Interviewer: The target is the HMA domain-containing protein from Kriegella, and the binder is an antibody Fv with a heavy chain (HC) and a light chain (LC), each numbered sequentially.
Target sequence: MVEVYRTNIRDERQADFLVKRLQEKYPTYKINFDLEDCDNILRVEGKELSAQTEHICGILEDFGFKAIILEDIPNEVSNGIE
Starting binder, HC then LC: VH: EVQLVESGGGLVQPGGSLRLSCVASGFTFSKYAMNWVRQAPGKGLEWLSYISRRGGRTYYADSVKGRFTISRDNAKNSMYLQMNSLRAEDTAVYYCVRDVDLLSDNPDDYGFQSWGQGTLVTVSS VL: DIVMTQSPLSLPVTPGEPASISCRSSQSFPKGMDKFLDWYLQKPGQSPQLLIYLLSYRASGVPDRFSGSGSGTDFTLKISRVEAEDVGVYYCMQYVEGRTFGQGTRLEIK

Computed backbone of the complex, before any changes:
Amino acid sequence: MVEVYRTNIRDERQADFLVKRLQEKYPTYKINFDLEDCDNILRVEGKELSAQTEHICGILEDFGFKAIILEDIPNEVSNGIE
Amino acid sequence: EVQLVESGGGLVQPGGSLRLSCVASGFTFSKYAMNWVRQAPGKGLEWLSYISRRGGRTYYADSVKGRFTISRDNAKNSMYLQMNSLRAEDTAVYYCVRDVDLLSDNPDDYGFQSWGQGTLVTVSS
Amino acid sequence: DIVMTQSPLSLPVTPGEPASISCRSSQSFPKGMDKFLDWYLQKPGQSPQLLIYLLSYRASGVPDRFSGSGSGTDFTLKISRVEAEDVGVYYCMQYVEGRTFGQGTRLEIK
């Protein structure tokens, strides 16, 4: 399962910090940012993601960021994060 | 070992142009965002510009916005700074600086830790 | 652009004594973003080296006599006991919005 979030993270160093925080909470998830995308995309791949959406958004909000899940993401955007 | 080598510096008159190059080796260049930082003689560090790993995003300091253009060619492991409308205040050593690798799980991979040796640009009548 | 203002600009210190360097931002950092500040040391004739990242974490190989702290607009680097090898110019850098160095603080042994 893959979920994609639009974020307001615009700095690679900020993104790297958040990936590490998220990875601590979700060690089995695949987590990455694509800041080349105009939506500053956070991509999360793992099991039972829909149960974790609020917690993932909450983690970003604890550091002053915003994340909004994108429910109808084109395949090319999801694949391009890689 | 990580190496960043700047070139293209030299003496130029005010209003002139120069193109700086940075050639990278010892790491996968396309995984890293890159920066230009300068230091005027006897002065402090000034961050100038950022380019994302694939070049889709660029940012500039106000002091150079509209005059300088950052670019990269990942096939050549190279980053560039096109400098136009040069002024005396642009006289400095220009450094190529590697940003972080977002795919690295190394917690010590924060900050500007890999710098080139710099190339001198002198803008003088 | 966010301006970072350092004080003092010159800091003569007797070896073994503490030193404190201030960095102030022109704008308050948004809530939760006041961690995005680094400290760098440029020793004579060398490229800058990272000392502190994410406000308060020491980079690899940096002695524990260096510590960083701060919030809002005011940030501090402290050296508990200055050693001769600590001579150089210290820069803060914010990366909340763009990237901006302070003007530098020159630490000297007197």
Structures and binding outcomes alike are computed, with binding judged from how the predicted interfaces score, and nothing here is measured. The first variant is HC D99Y + LC Y95D. What does it do?

Designer: Predicted binding is weaker, so the starting design remains the reference. HC 99 sits in CDR-H3, where an acid gives way to an aromatic ring; LC 95 sits in CDR-L3, where the reverse happens. Neither the reference nor the variant has a pose settled enough to read contacts from, so the structure doesn't explain the drop, and the two mutations can't be separated.

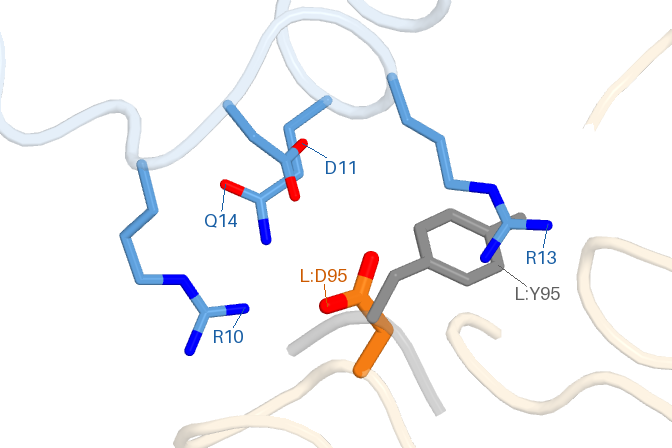
Close-up of LC Y95D with the old side chain in gray, the new one in orange and target residues R10, D11, R13 and Q14 in blue. Dashes in these pictures mark polar contacts in a single prediction; only those that persist from model to model count as bonds in the text.

Interviewer: Take LC F36L, in CDR-L1. How does that one fare?

Designer: It is expected to reduce affinity, and the reference is unchanged. The mutation swaps a flat aromatic ring for a smaller, branched aliphatic chain. Both are greasy, so the loss may reflect the missing ring, but the pose is still too uncertain to show what either side chain touches.

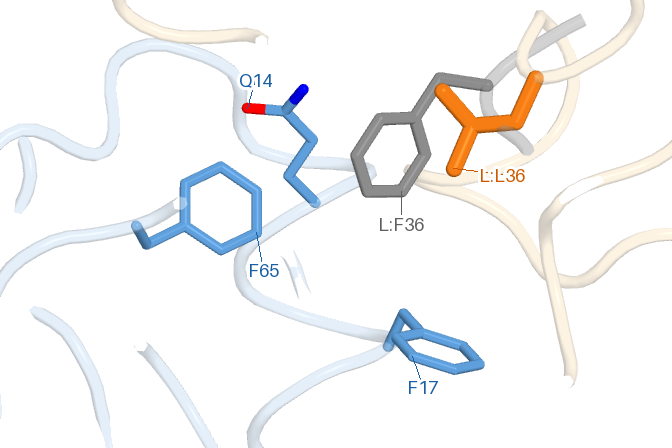
Close-up of LC F36L with target residues Q14, F17 and F65.

Interviewer: And LC F36I + LC R99K, which pairs the same CDR-L1 position with one in CDR-L3?

Designer: Weaker predicted binding again, and the reference stays. I36 also lacks the ring, which fits the idea that an aromatic suits this position. K99 keeps the positive charge of R99 on a differently shaped side chain. With both changed at once and no dependable contacts, neither can be blamed alone.

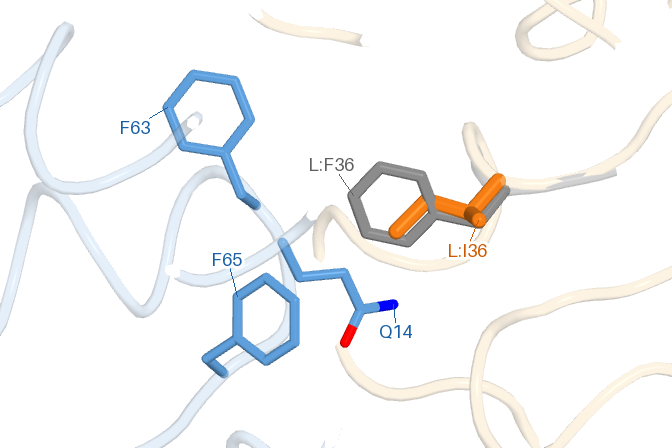
Close-up of LC F36I, with the old binder laid onto the new pose and target residues Q14, F63 and F65 drawn.

Interviewer: On the heavy chain, what about HC Y50W in CDR-H2?

Designer: This variant is expected to reduce affinity, so Y50 is kept. Tryptophan is still aromatic but bulkier, and it lacks tyrosine's hydroxyl. Either difference could matter; without a trustworthy pose, the contacts can't say which.

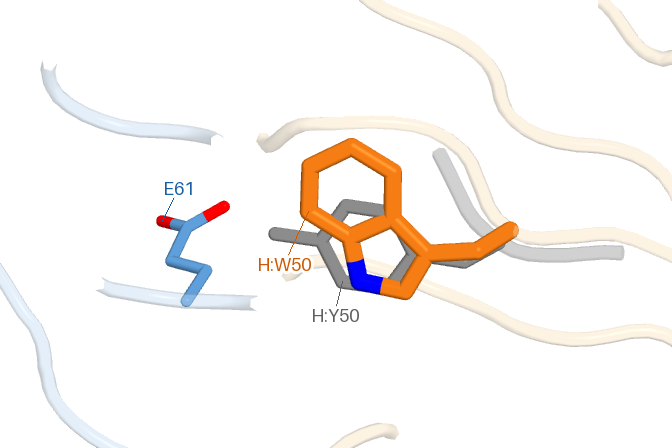
Close-up of HC Y50W, with the old binder laid onto the new pose and target residue E61 drawn.

Interviewer: HC G56N is in the same loop. What happens there?

Designer: Predicted binding comes out weaker, and G56 stays in the reference. Glycine has no side chain, and asparagine adds a polar one. The added bulk may not suit a tight loop, though no readable contacts confirm that.

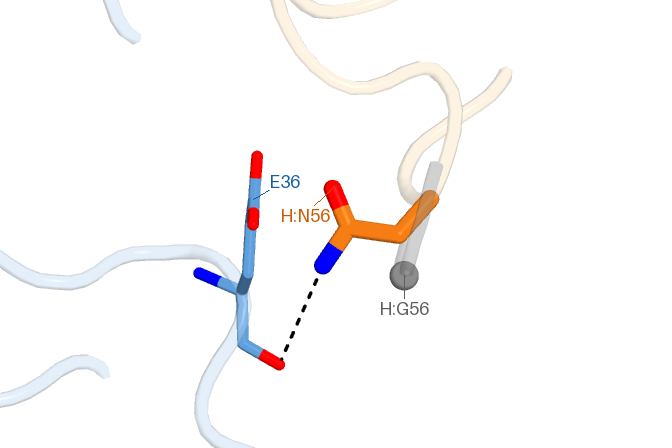
Close-up of HC G56N with target residue E36.

Interviewer: Next is LC M33Q, in CDR-L1, trading a greasy side chain for a neutral polar one. What is the result?

Designer: Predicted binding is far stronger, and this variant becomes the reference. Nothing reliable could be read around M33, but now the interface is clear enough to describe. The Q33 side chain hydrogen-bonds to the backbone of the target's F63 and G64 and rests against F65. A likely reason is that the amide can satisfy polar backbone groups that methionine can't.

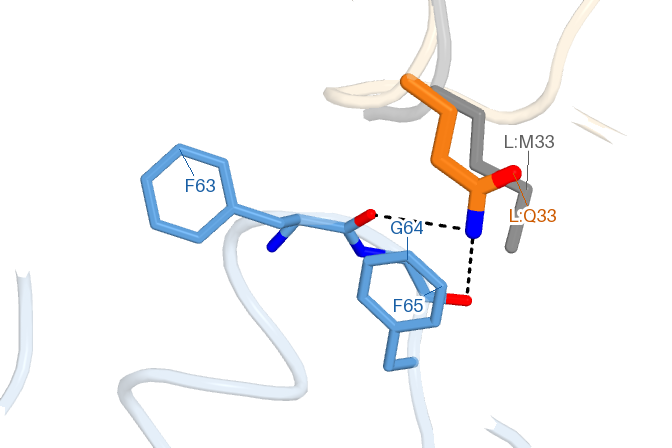
Close-up of LC M33Q with target residues F63, G64 and F65.

Interviewer: LC Y95F removes one hydroxyl in CDR-L3. Does that matter?

Designer: It is expected to enhance affinity, and F95 joins Q33 in the reference. Y95 hydrogen-bonds to the target's R13 through its side chain and lies against R13 too. F95 gives up that hydrogen bond but contacts both D11 and R13, while the backbone at 95 keeps its hydrogen bond to Q14. It seems the ring's contact counts for more here than the hydroxyl's.

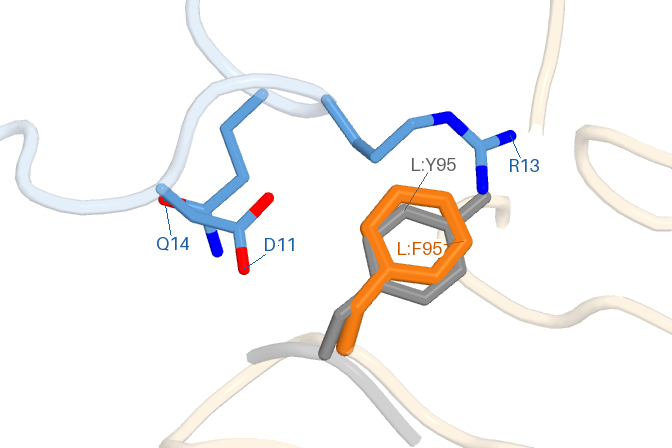
Close-up of LC Y95F with target residues D11, R13 and Q14.

Interviewer: How does HC R57T + HC G111S, in CDR-H2 and CDR-H3, compare with that reference?

Designer: Stronger predicted binding, and both mutations are carried forward. R57 touches the target's E36 and hydrogen-bonds to N40 and to the backbone of D37, but it also sits near R10, which has the same charge. T57 keeps only a hydrogen bond to the backbone of L35. G111 merely grazes R13, and S111 has no lasting contact. Nearby, Y50 trades a hydrogen bond with E12 for contact with D11, and S52 and R53 now lie against E12. Easing the repulsion at R10 may help, but the pair can't be split.

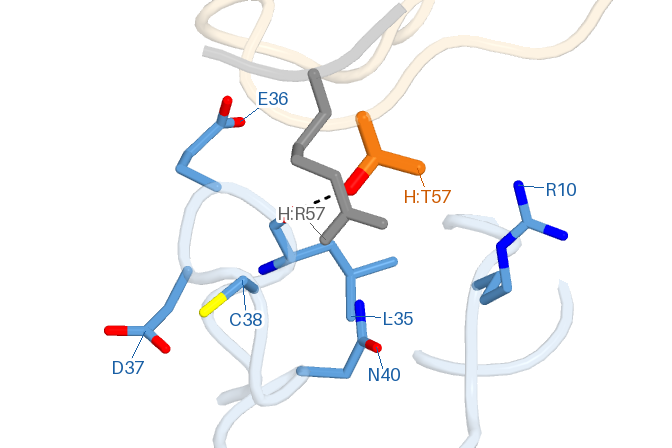
Close-up of HC R57T with target residues R10, L35, E36, D37, C38 and N40.

Interviewer: Consider HC A33R + LC R99H, which places an arginine in CDR-H1 and removes one from CDR-L3.

Designer: Predicted binding is weaker, and the reference holds. R33 still rests against the target's E12 and gains a salt bridge with D11. On the other chain, R99 has its own salt bridge with D11, despite lying near the like-charged R13, and H99 only brushes D11. So one salt bridge replaces another, while HC Y50 loses its contact with D11 and HC S52 its contact with E12. Which mutation costs more is unclear.

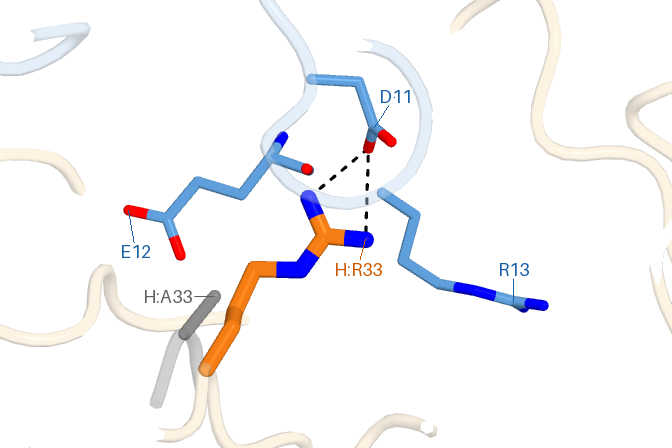
Close-up of HC A33R with target residues D11, E12 and R13.

Interviewer: HC A33R also appears with LC L55A, in CDR-L2. What does that pairing do?

Designer: It too is expected to reduce affinity, and A33 stays. This time R33 forms salt bridges with the target's E12 and D16 and hydrogen-bonds to the backbone of E12. LC 55 has no lasting target contact before or after. Meanwhile HC Y50 comes off D11, and HC S52 and R53 come off E12. A plausible reading is that the long arginine disturbs its neighbors more than its new charge pairs repay, though no variant tests it alone.

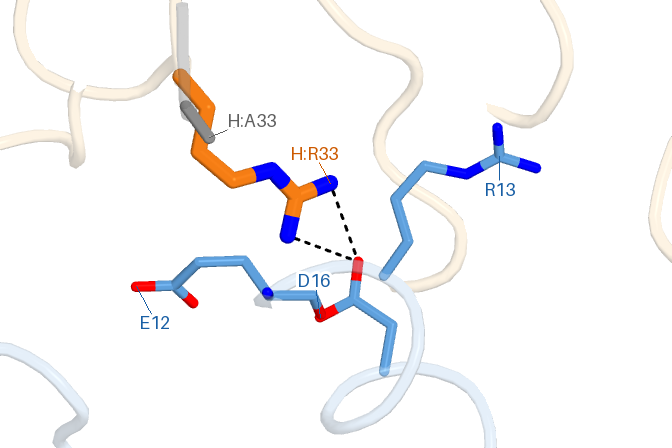
Close-up of HC A33R with target residues E12, R13 and D16.

Interviewer: HC S52R puts an arginine into CDR-H2 on its own. What follows?

Designer: Predicted binding is far weaker, so S52 remains. S52 lies against the target's E12 and hydrogen-bonds to E36. R52 makes more contacts of its own: a salt bridge with E12, hydrogen bonds to the backbone of R10 and L35, and contact with L35 and E36. But R53 next door loses its salt bridge with E12. The large new side chain probably displaces a neighbor already doing that job.

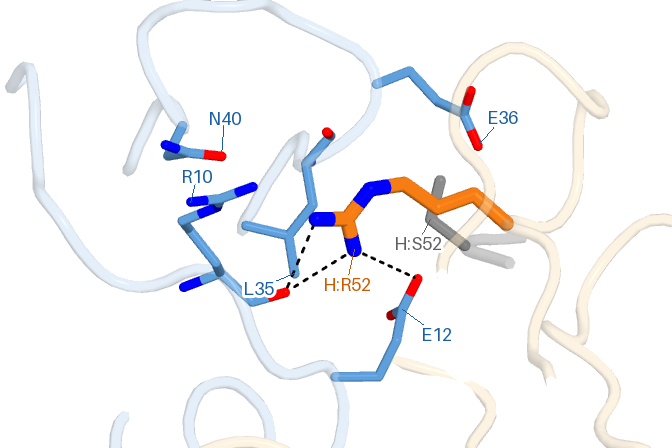
Close-up of HC S52R with target residues R10, E12, L35, E36 and N40.

Interviewer: What about HC N106D, a neutral-to-acidic change in CDR-H3?

Designer: A large drop in predicted binding, and N106 is kept. Neither N106 nor D106 has a lasting contact with the target, so the effect isn't explained locally. Elsewhere, HC Y50 moves from D11 back to a hydrogen bond with E12, and S52 and R53 lose their contact with E12.

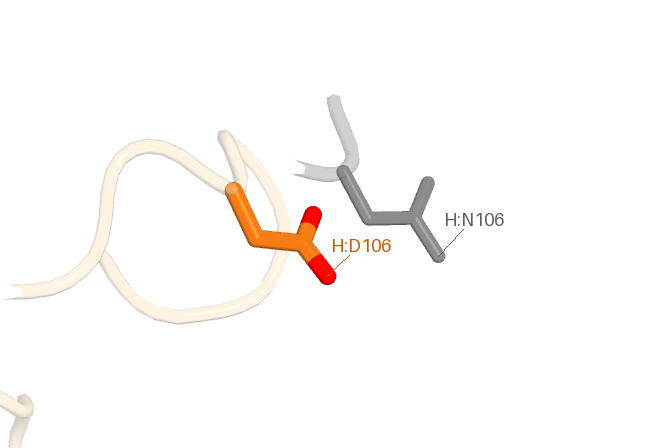
Close-up of HC N106D, with no target residue close enough to be drawn.

Interviewer: LC K35L in CDR-L1 swaps a charged chain for a greasy one. How does it do?

Designer: It is expected to reduce affinity sharply, and K35 stays. Both K35 and L35 rest against the target's F17, so that contact doesn't account for the loss. The missing positive charge may matter, but no charge pair is seen at K35. The heavy chain shifts as well, with Y50 leaving D11 and S52 and R53 leaving E12.

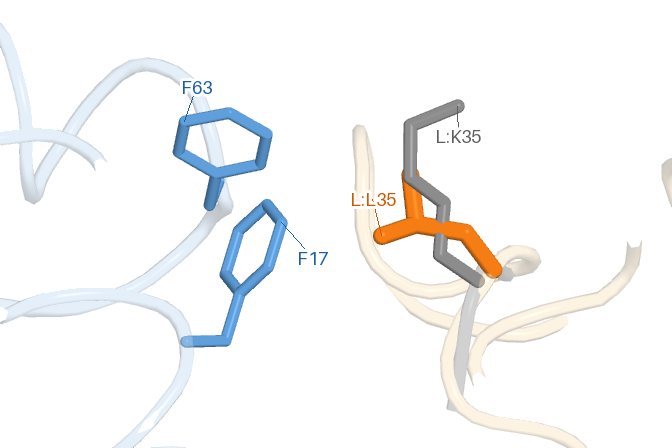
Close-up of LC K35L with target residues F17 and F63.

Interviewer: HC S111G + LC Q33M returns two positions to their starting residues. What is the outcome?

Designer: Far weaker predicted binding, so S111 and Q33 both stay. M33 still touches the target's F65 but loses the side-chain hydrogen bonds to the backbone of F63 and G64. HC 111 has no lasting contact either way. The lost hydrogen bonds are the likelier cause, given what M33Q does alone, but this pair doesn't prove it.

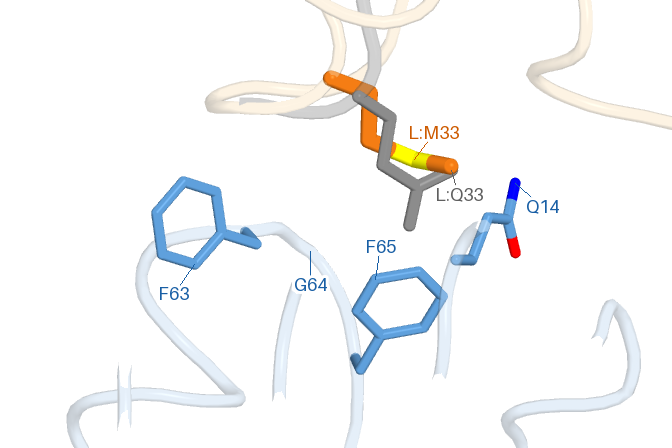
Close-up of LC Q33M with target residues Q14, F63, G64 and F65.

Interviewer: And HC R53H + LC F95S, across CDR-H2 and CDR-L3?

Designer: Predicted binding falls a long way, and the reference is untouched. R53 has salt bridges with the target's E12 and D16, plus a backbone hydrogen bond to E36; H53 keeps only a hydrogen bond to E12. On the light chain, S95 exchanges the ring's contact with R13 for a hydrogen bond to it, and keeps the backbone hydrogen bond to Q14. Lost charge pairing and a lost ring could both contribute.

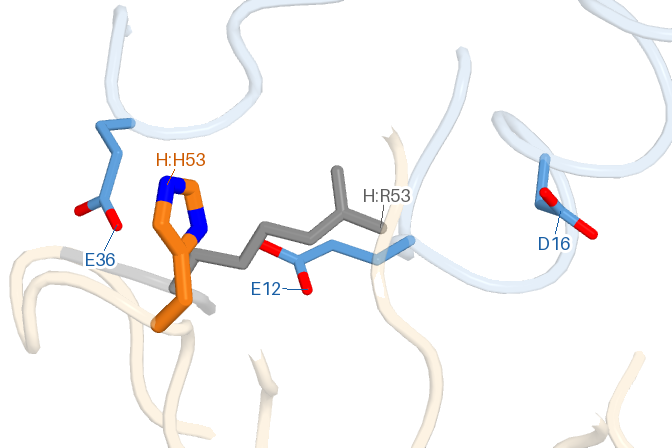
Close-up of HC R53H with target residues E12, D16 and E36.

Interviewer: LC Q33E + LC Y53K keeps the size at 33 but adds a negative charge, with a second change in the framework. Does it hold up?

Designer: No, it is expected to reduce affinity by a wide margin, and Q33 stays. E33 only skims the target's F63 and G64, without Q33's hydrogen bonds or its contact with F65. Y53 just grazes R13, and K53 has no lasting contact. An acid seems a poor stand-in for the neutral amide, although Y53K may add to the loss.

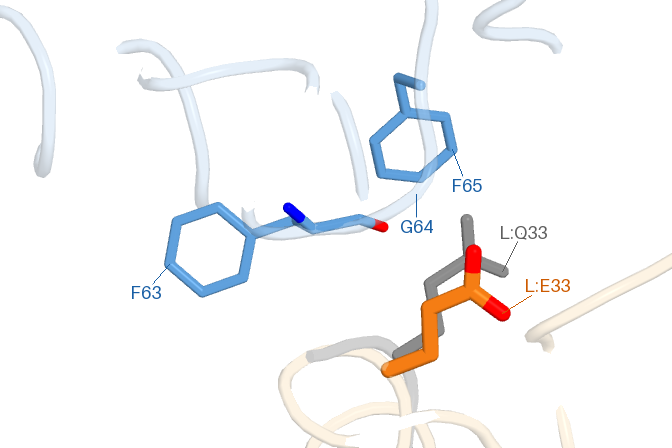
Close-up of LC Q33E with target residues F63, G64 and F65.

Interviewer: How about HC L103K + LC K31Y, in CDR-H3 and CDR-L1?

Designer: Predicted binding is weaker, and the reference stands. K103 keeps L103's contact with the target's D16 and V19 and adds a salt bridge with D16. LC 31 brushes D62, F63 and G64 whether it is K or Y. However, HC R53 and G55 lose their backbone hydrogen bonds to E36, and Y50 loses D11. The extra charge pair apparently doesn't cover those losses, though the two mutations remain entangled.

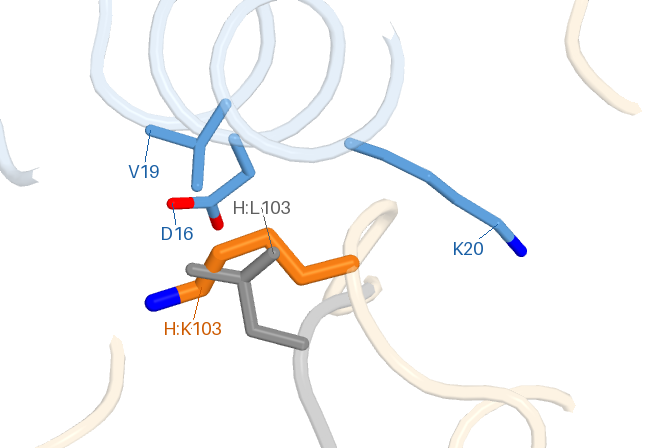
Close-up of HC L103K with target residues D16, V19 and K20.

Interviewer: So which design comes out on top?

Designer: The best is the starting design with HC R57T + HC G111S + LC M33Q + LC Y95F. Its predicted binding is far stronger than the start's, and its modelled interface is well defined.
Final binder, HC then LC: VH: EVQLVESGGGLVQPGGSLRLSCVASGFTFSKYAMNWVRQAPGKGLEWLSYISRRGGTTYYADSVKGRFTISRDNAKNSMYLQMNSLRAEDTAVYYCVRDVDLLSDNPDDYSFQSWGQGTLVTVSS VL: DIVMTQSPLSLPVTPGEPASISCRSSQSFPKGQDKFLDWYLQKPGQSPQLLIYLLSYRASGVPDRFSGSGSGTDFTLKISRVEAEDVGVYYCMQFVEGRTFGQGTRLEIK

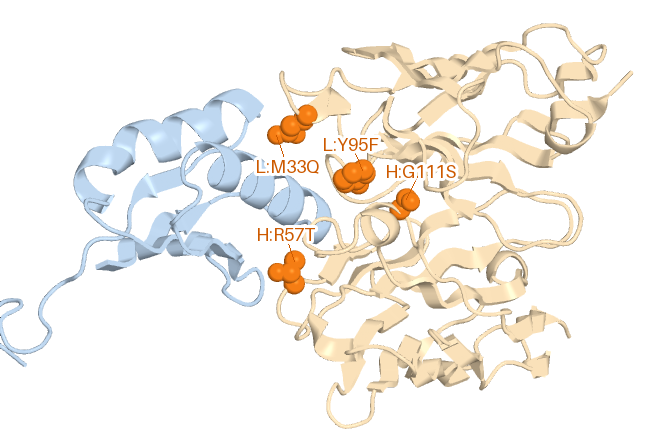
The whole final complex, with the target in pale blue, the binder in pale orange and the side chains that differ from the start as orange spheres.

Interviewer: What does this target want from a binder?

Designer: The predictions favor a CDR-H2 that meets the target's acidic residues with well-placed arginines: R53 pairs with E12 and D16, and R54 with D34. Around them they favor small residues: S at 52, G at 56 and, less certainly, T at 57 and A at HC 33. Extra arginine at 52 is predicted to hurt badly, even with a new salt bridge. Y50 is preferred over W, and its contact with D11 is missing from every losing variant compared with the final design, a pattern rather than a proven cause.

In CDR-H3, L102 and L103 offer greasy contact around D16, F17, V19 and K20, and N106 is best left neutral.

On the light chain, position 33 wants a neutral amide that can hydrogen-bond to the backbone of F63 and G64; methionine does worse, and glutamate appears to as well. Positions 36 and 95 favor phenylalanine, against F17 and F65 for the first and D11 and R13 for the second. K35 is worth keeping, for reasons the contacts don't show. R99 and D38 form salt bridges with D11 and R13, though changes at 99 were only seen alongside others.

The broad caution is to avoid adding charge merely because an opposite charge is near. In these predictions, a new salt bridge often comes with lost contacts next door.